Designing a nanobody against a cyanovirin-N domain protein

The nanobody covers a patch of strands and neighbouring loops on a cyanovirin-N domain-containing protein from sordariomyceta, a surface that mixes aromatic, polar and charged side chains. All structures and binding effects here are model predictions, so experiments might show something different.

Target: MHFNFPVVLTTLALATAATADRLIVNHYGFLSGNTYTGTFVTKYDSYIIGNVDGCHTNPGVPALNRLCMDFGKRRGHFTFNGQGKRCLKETSNDFAHCSDDFAWATCSKLYYDEVKCTW

Starting binder: QVQLVESGGGLVQAGGSLRLSCAASGSTISFLAMGWYRQAPGKQREVVATSFIGGVTNYADSVKGRFTISRDNDKNTVDLQMNNLKPEDTADYYCRAKDLNDFDDGLSYWGQGTQVTVSS

Predicted structure:
């Protein structure tokens, strides 16, 4: 007997996505280091940030004061002007094909969804 | 649409230095992987140096310690400082840009190139 879980997970994900912000990240892994580029997604629009590794002040999203990512711990946090800290957690890590003749080791698309802060 | 224009090529004696510059338009380089490539007559195009956002750089073994890639986000340029030049560095040098926020396209932009000739 199989229990189907998709309706509950879909409902929770849709509710979270409809009221929550997310960061979509392209990860490029090399022997020489890692590059993380990000797009911040709100209810109203998507904003290309570029480099999202570590902490960034005023990263080019209207009213977003700070964005800090810790990709080693698969989490992050951000603050809009006049608001308290809001948190991000990795919810998906999808391997991707890199269509580049650079010596890239790996490419992945990471999805970071807003969650209640526990850190 | 990103457009790239290289400059700074020329004739130089062995041991000399040149600085190549790549001016980008149509997009800020802060969102782009940038690279310098070269092609000598009768040879395949090869990567010389790359600069990814966040400070990650790579160099061909043949140029390590002699060439330095750098960005200027205010001028929207990527430069290649070439020191201690050798005759084997003689080639057409090309600037390349790639958008890192879009995995699924083959969008890679190339300049028209600048010639570097290193005489003995």
């Amino acid at each position: 007997m199989h229990f189907n879980f998709p309706v509950v997970l879909t409902t929770l994900a849709l509710a979270t996505a409809a009221t929550a912000d997310r960061l979509i990240v392209n990860h490029y892994g090399f022997l020489s280091g890692n590059t993380y580029t990000g797009t911040f997604v709100t209810k109203y629009d998507s904003y290309i940030i570029g480099n999202v590794d570590g902490c960034h002040t005023n990263p080019g999203v209207p009213a977003l004061n700070r964005l800090c990512m810790d990709f080693g711990k698969r989490r992050g946090h951000f603050t809009f002007n006049g608001q308290g800290k809001r948190c991000l957690k990795e919810t998906s890590n999808d391997f991707a094909h890199c269509s580049d003749d650079f010596a890239w080791a790996t490419c992945s698309k990471l999805y970071y969804d807003e969650v209640k802060c526990t850190w | 649409q990103v457009q790239l224009v290289e400059s700074g090529g020329g004739l130089v004696q062995a041991g000399g230095s040149l600085r190549l510059s790549c001016a980008a338009s149509g997009s800020t380089i802060s969102f782009l992987a940038m690279g310098w490539y070269r092609q000598a007559p009768g040879k395949q195009r090869e990567v010389v140096a790359t600069s990814f956002i966040g400070g990650v750089t790579n160099y061909a073994d043949s140029v390590k310690g002699r060439f330095t890639i750098s960005r200027d986000n205010d001028k929207n340029t990527v430069d290649l400082q070439m020191n201690n030049l050798k005759p084997e560095d003689t080639a057409d040098y090309y600037c390349r840009a790639k958008d890192l926020n879009d995995f699924d396209d083959g969008l890679s932009y190339w300049g028209q190139g600048t010639q570097v000739t290193v005489s003995s």

Numbering is sequential along each chain, not by an antibody scheme. Every edit is to the binder, and each design builds on the running best, initially the starting sequence.

Problem. Gly54 in CDR2 only grazes target Asn51. What does changing Gly54 to Phe do?

Solution. The design ranks lower and is set aside. It has no reliable pose, so contacts cannot explain the loss.

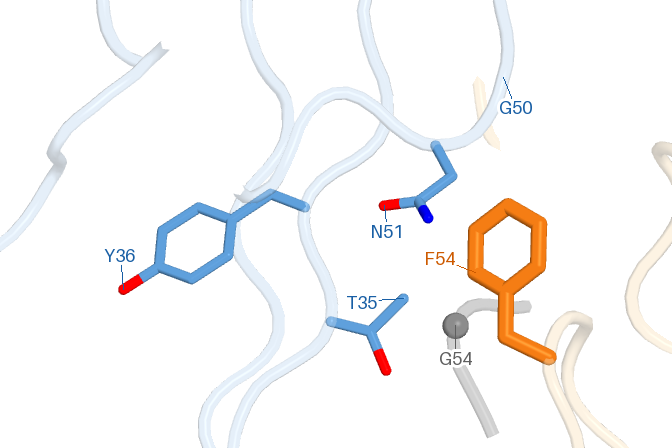
Gly54 to Phe near target Thr35, Gly50 and Asn51, with the old side chain gray, the new one orange and target residues blue. Throughout, dashed lines are the polar contacts of just the one model drawn; some don't hold up in repeat predictions, and the text doesn't count them.

Problem. Ser30 to Pro in CDR1 comes with Phe52 to Tyr and Asn58 to Glu in CDR2. Ser30 has no lasting contact, Phe52 lies against target Phe30, Thr35 and Phe102, and Asn58 hydrogen-bonds to target Ser32. How does the trio fare?

Solution. It ranks far higher and becomes the running best. Tyr52 keeps both aromatic partners, and Glu58 bonds to the backbone of target Leu31. Binder Leu32 now meets target Tyr28, and binder Lys98 pairs with target Asp101, while binder Phe31 loses some packing. No single edit can take the credit.

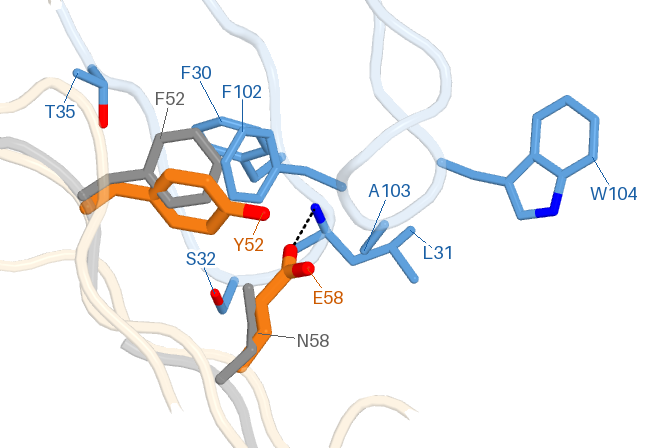
Phe52 to Tyr and Asn58 to Glu, with target Phe30, Leu31, Ser32 and Phe102.

Problem. Asn101 in CDR3 now only brushes target Asn26 and Tyr28. What follows from Asn101 to Gly?

Solution. The design comes out ahead in the prediction, and the edit stays. Gly101 touches the same residues just as lightly, so contacts offer no reason. Glycine may let the loop bend more easily.

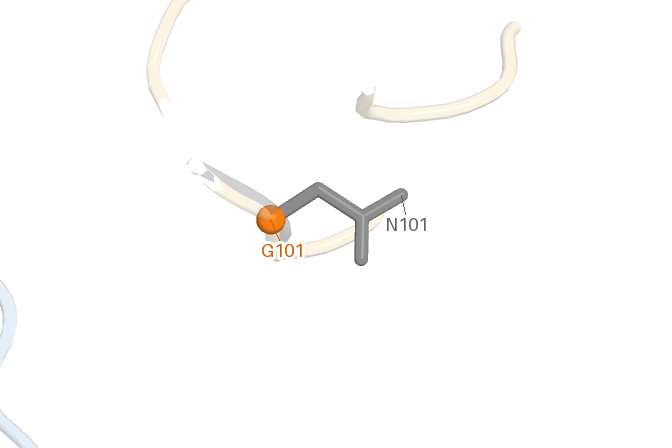
Asn101 to Gly, with no target residue close enough to draw.

Problem. Leu32 in CDR1 rests on target Tyr28 and Phe102, Glu58 bonds to target Leu31 and Ser32, and Asp102 in CDR3 forms a salt bridge with target Lys109. What happens with Leu32 to Gly, Glu58 to Gln and Asp102 to Ile?

Solution. The combination ranks far lower, without a dependable pose. Removing hydrophobic packing or a charge pair could each contribute.

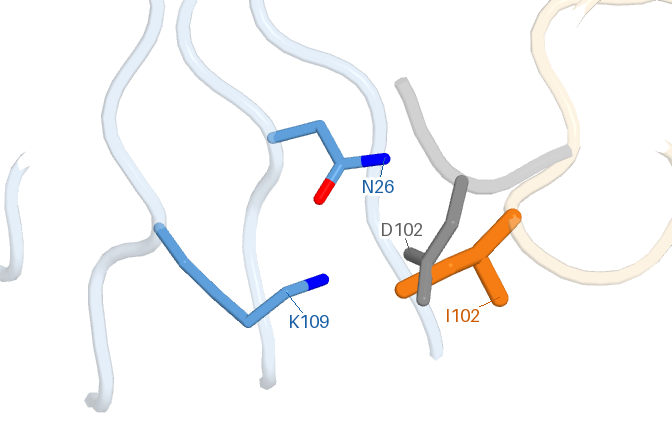
Asp102 to Ile, laid onto the earlier design's pose, near target Asn26 and Lys109.

Problem. What about Leu32 to Ser alone, at that same contact with target Tyr28 and Phe102?

Solution. This design comes out far behind. Ser32 holds no steady contact, and binder Glu58 and Phe103 lose hydrogen bonds to the target backbone. Serine is probably too small and polar to replace leucine against the aromatic rings.

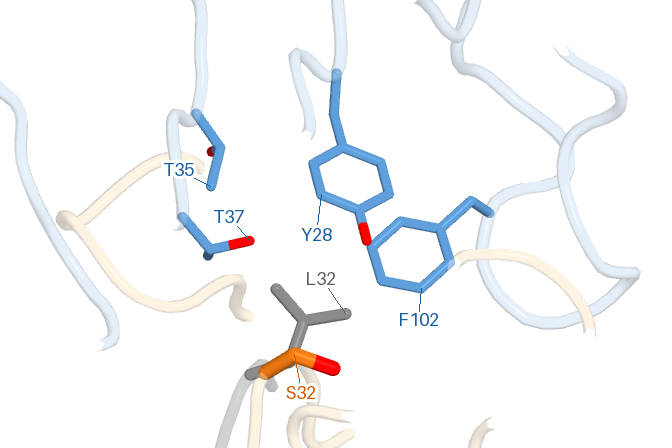
Leu32 to Ser beside target Tyr28 and Phe102.

Problem. Phe103 in CDR3 nestles among target Asn26, Tyr28, Ala96, Cys107, Ser108 and Lys109, with a backbone hydrogen bond to target Ser99. How does Phe103 to Pro compare?

Solution. It ranks about level, and Phe103 stays. Proline gives up target Ser108 and Lys109 but keeps the rest, while binder Gly101 and Asp104 gain backbone bonds to target Tyr28 and His97, respectively. These may offset the smaller ring.

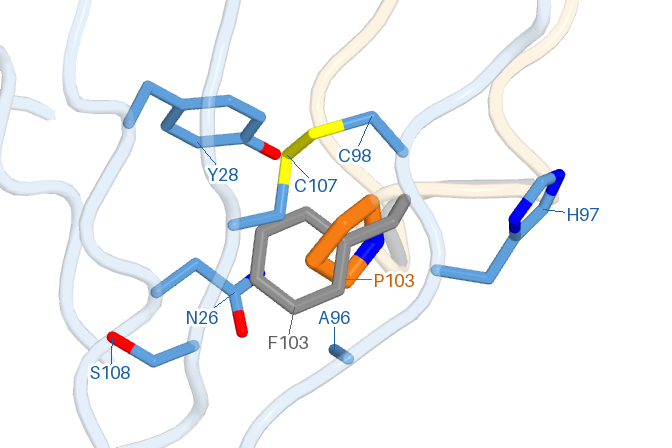
Phe103 to Pro among target Asn26, Tyr28, Ala96 and Cys107.

Problem. Glu58 hydrogen-bonds to target Ser32 and the backbone of target Leu31. Where does Glu58 to Phe rank?

Solution. It ranks lower. The ring reaches target Trp104 but cannot make those bonds, which suggests that polar contacts are worth more here.

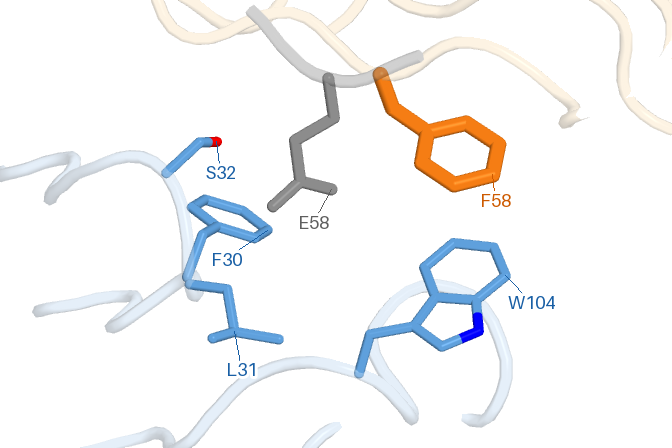
Glu58 to Phe near target Leu31, Ser32 and Trp104.

Problem. Leu100 in CDR3 leans on target Thr37. What is the effect of Leu100 to Trp?

Solution. The design falls far behind in the prediction and cannot be placed with confidence. The indole may be too bulky for this spot.

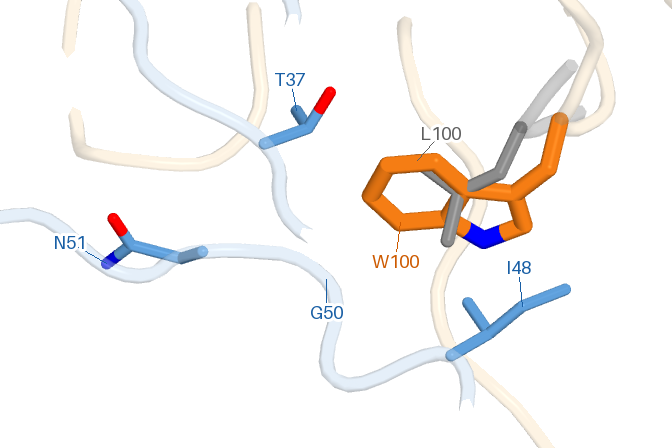
Leu100 to Trp near target Thr37, Ile48 and Gly50.

Problem. Tyr52 sits against target Phe30 and Phe102, while Asp104 in CDR3 skims target His97, Cys98 and Ser99. How do Tyr52 to Met and Asp104 to Gln fare together?

Solution. The pair ranks higher, and both edits carry forward. Met52 keeps the aromatic contacts and adds target Thr35. Gln104 bonds to the backbone of target His97 and Cys98 and lies against target Ser99. Methionine's flexibility, glutamine's longer reach or both may be responsible.

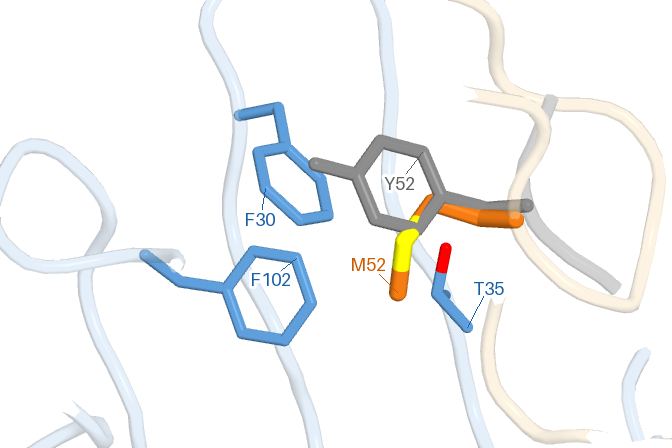
Tyr52 to Met with target Phe30, Thr35 and Phe102.

Problem. Val56 in CDR2 covers target Phe30, Gly33 and Asn34. In CDR3, Arg96 and Lys98 form salt bridges with target Asp101, and Lys98 also touches target Phe102. What comes of Val56 to Trp, Arg96 to Gly and Lys98 to Tyr?

Solution. This design ranks far lower. Trp56 shifts to target Ser32 and Gly33, Gly96 makes no lasting contact, and Tyr98 hydrogen-bonds to target Asp101. Losing the salt bridges is a plausible cause, though it is not isolated.

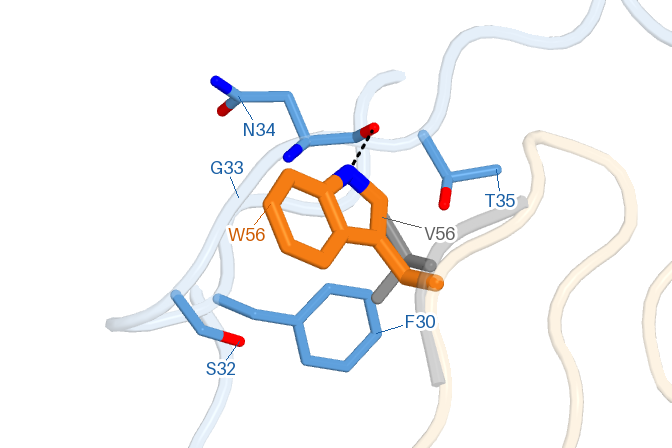
Val56 to Trp near target Phe30, Ser32, Gly33 and Asn34.

Problem. Ala33 in CDR1 grazes target Phe102, Met52 contacts target Phe30, Thr35 and Phe102, and Gln104 bonds to target His97 and Cys98. What do Ala33 to Trp, Met52 to His and Gln104 to Tyr yield?

Solution. They come out far behind. Trp33 presses on target Asp101 and Phe102, perhaps displacing binder Lys98, which leaves that ring. His52 also loses target Thr35, and Tyr104 the bond to target Cys98, so the cause is uncertain.

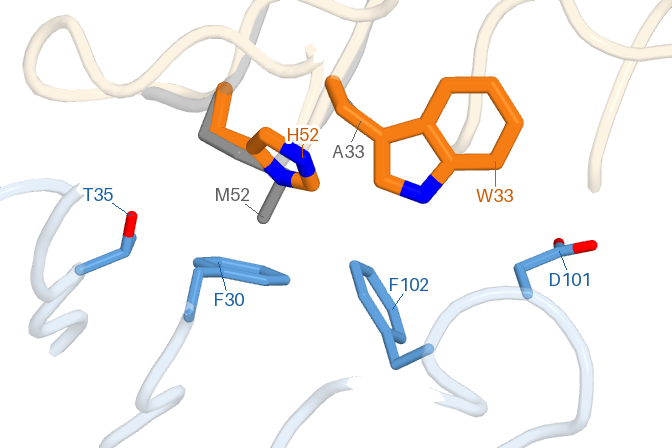
Met52 to His and Ala33 to Trp, with target Phe30, Thr35, Asp101 and Phe102.

Problem. Glu58 bonds to target Ser32, and Phe103 occupies the patch around target Tyr28 and Cys107. How does Glu58 to Asn with Phe103 to Ala compare?

Solution. The pair ranks lower. Asn58 still bonds to target Ser32, whereas Ala103 makes only a backbone bond to target Ser99. The missing ring is a likely cause, although either edit could contribute.

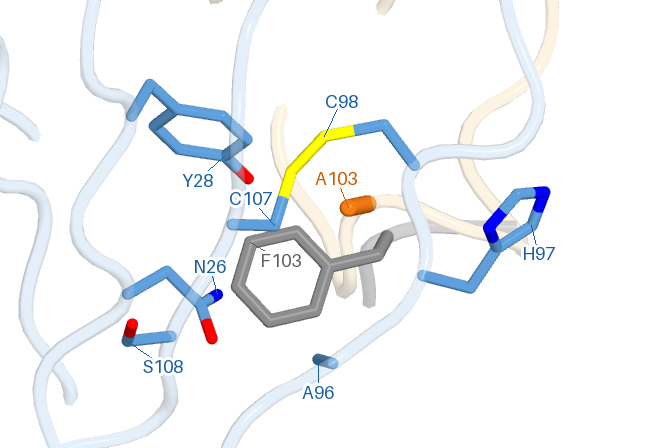
Phe103 to Ala among target Asn26, Tyr28, Ala96 and Cys107.

Problem. Phe103 to Tyr adds a hydroxyl to the ring touching target Asn26, Tyr28 and their neighbours. Which way does the ranking go?

Solution. The design comes out behind. Tyr103 keeps most of the packing and bonds to the backbone of target His27 and Ser108, but binder Gln104 loses its bond to target Cys98. Burying the hydroxyl may cost more than its bonds return.

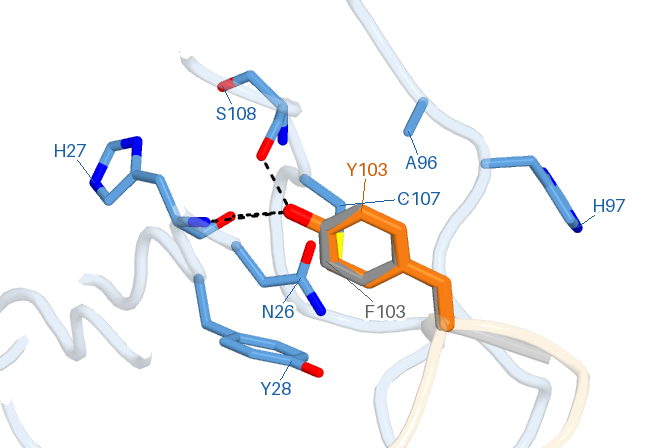
Phe103 to Tyr near target His27, Tyr28 and Ser108.

Problem. Binder Ser108 in CDR3 makes faint contact with target Asp101. What does Ser108 to Gly do?

Solution. It ranks higher and joins the running best. Gly108 has no steady contact itself, but target Asp101 gains a hydrogen bond from framework Tyr37 and packing from binder Lys98. Removing the side chain may let these residues settle closer.

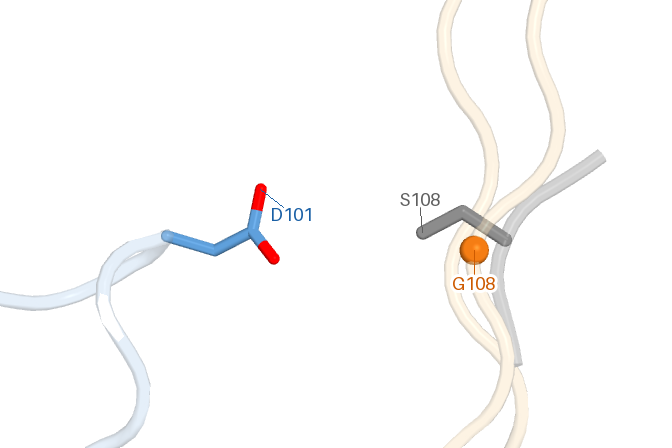
Ser108 to Gly beside target Asp101.

Problem. Ala33 now rests on target Phe102, Lys98 pairs with target Asp101, and Leu100 spans target Thr37, Ile48 and Gly50. What results from Ala33 to Gly, Lys98 to Phe and Leu100 to Val?

Solution. The prediction puts this design far behind. Gly33 loses contact, Phe98 touches target Asp101 and Phe102 without a salt bridge, and Val100 reaches only target Thr37. Any of these losses could matter.

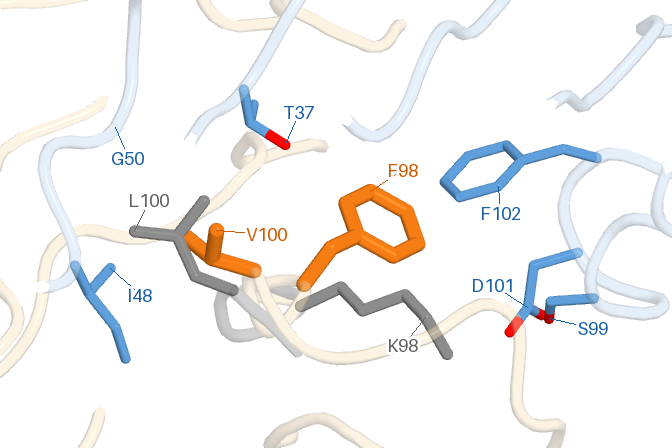
Lys98 to Phe and Leu100 to Val, with target Thr37, Ile48, Asp101 and Phe102.

Problem. Ile53 in CDR2 lies over target Gly50 and Asn51. How does Ile53 to Asp fare?

Solution. It ranks far lower. Asp53 trades that packing for a bond to the backbone of target Asn51. A charge with no opposite partner probably suits this strand poorly.

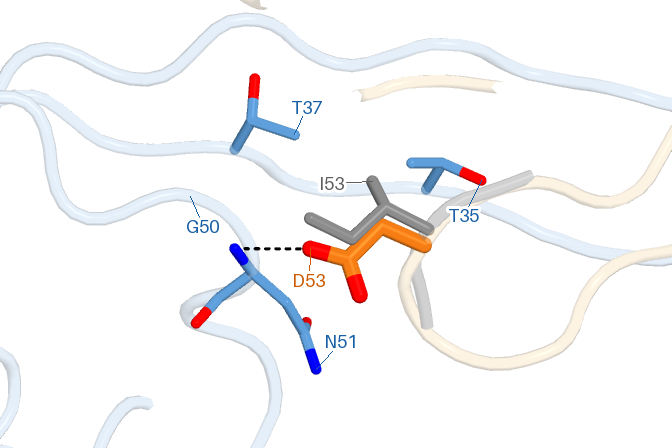
Ile53 to Asp near target Gly50 and Asn51.

Problem. Met52 meets target Phe30, Thr35 and Phe102, and Phe103 covers the patch around target Tyr28. Where do Met52 to Asn and Phe103 to Ala leave the design?

Solution. It comes out far behind, with no trustworthy pose. Stripping hydrophobic side chains from both sites may leave too little to anchor the loops.

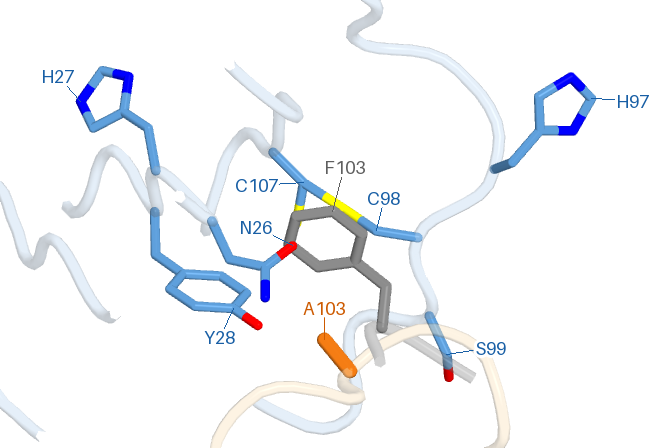
Phe103 to Ala near target Asn26, Tyr28 and Cys107.

The best design overall carries Ser30 to Pro, Phe52 to Met, Asn58 to Glu, Asn101 to Gly, Asp104 to Gln and Ser108 to Gly. It ranks far higher than the start, and its interface is predicted with confidence.

Final binder: QVQLVESGGGLVQAGGSLRLSCAASGSTIPFLAMGWYRQAPGKQREVVATSMIGGVTEYADSVKGRFTISRDNDKNTVDLQMNNLKPEDTADYYCRAKDLGDFQDGLGYWGQGTQVTVSS

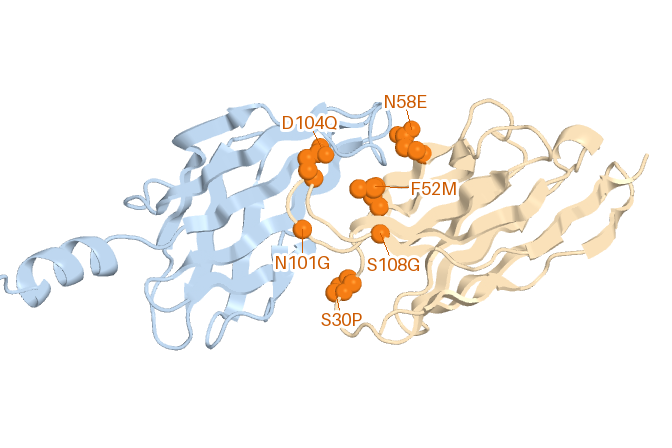
The final complex, with the target pale blue, the binder pale orange and side chains that differ from the start as orange spheres.

The predictions favor hydrophobic binder side chains on the target's rings and strands: Leu32 on target Tyr28 and Phe102, Met52 on target Phe30 and Phe102, Ile53 on target Gly50, and Leu100 on target Thr37 and Ile48. At binder position 103 they prefer a nonpolar ring, with Phe and Pro about level and Tyr behind.

Around this packing, they favor positive Arg96 and Lys98 facing target Asp101, a hydrogen-bonding residue such as Glu58 at target Ser32, and Gln104 along the backbone of target His97 and Cys98. Support for binder positions 52, 96, 98 and 104 comes only from combined edits. Glycine is favored at binder positions 101 and 108, where the old side chains hardly meet the target. The edits to avoid are large aromatics at binder positions 54, 58 and 100, small polar or charged replacements at 32 and 53, and probably any removal of positive charge beside target Asp101.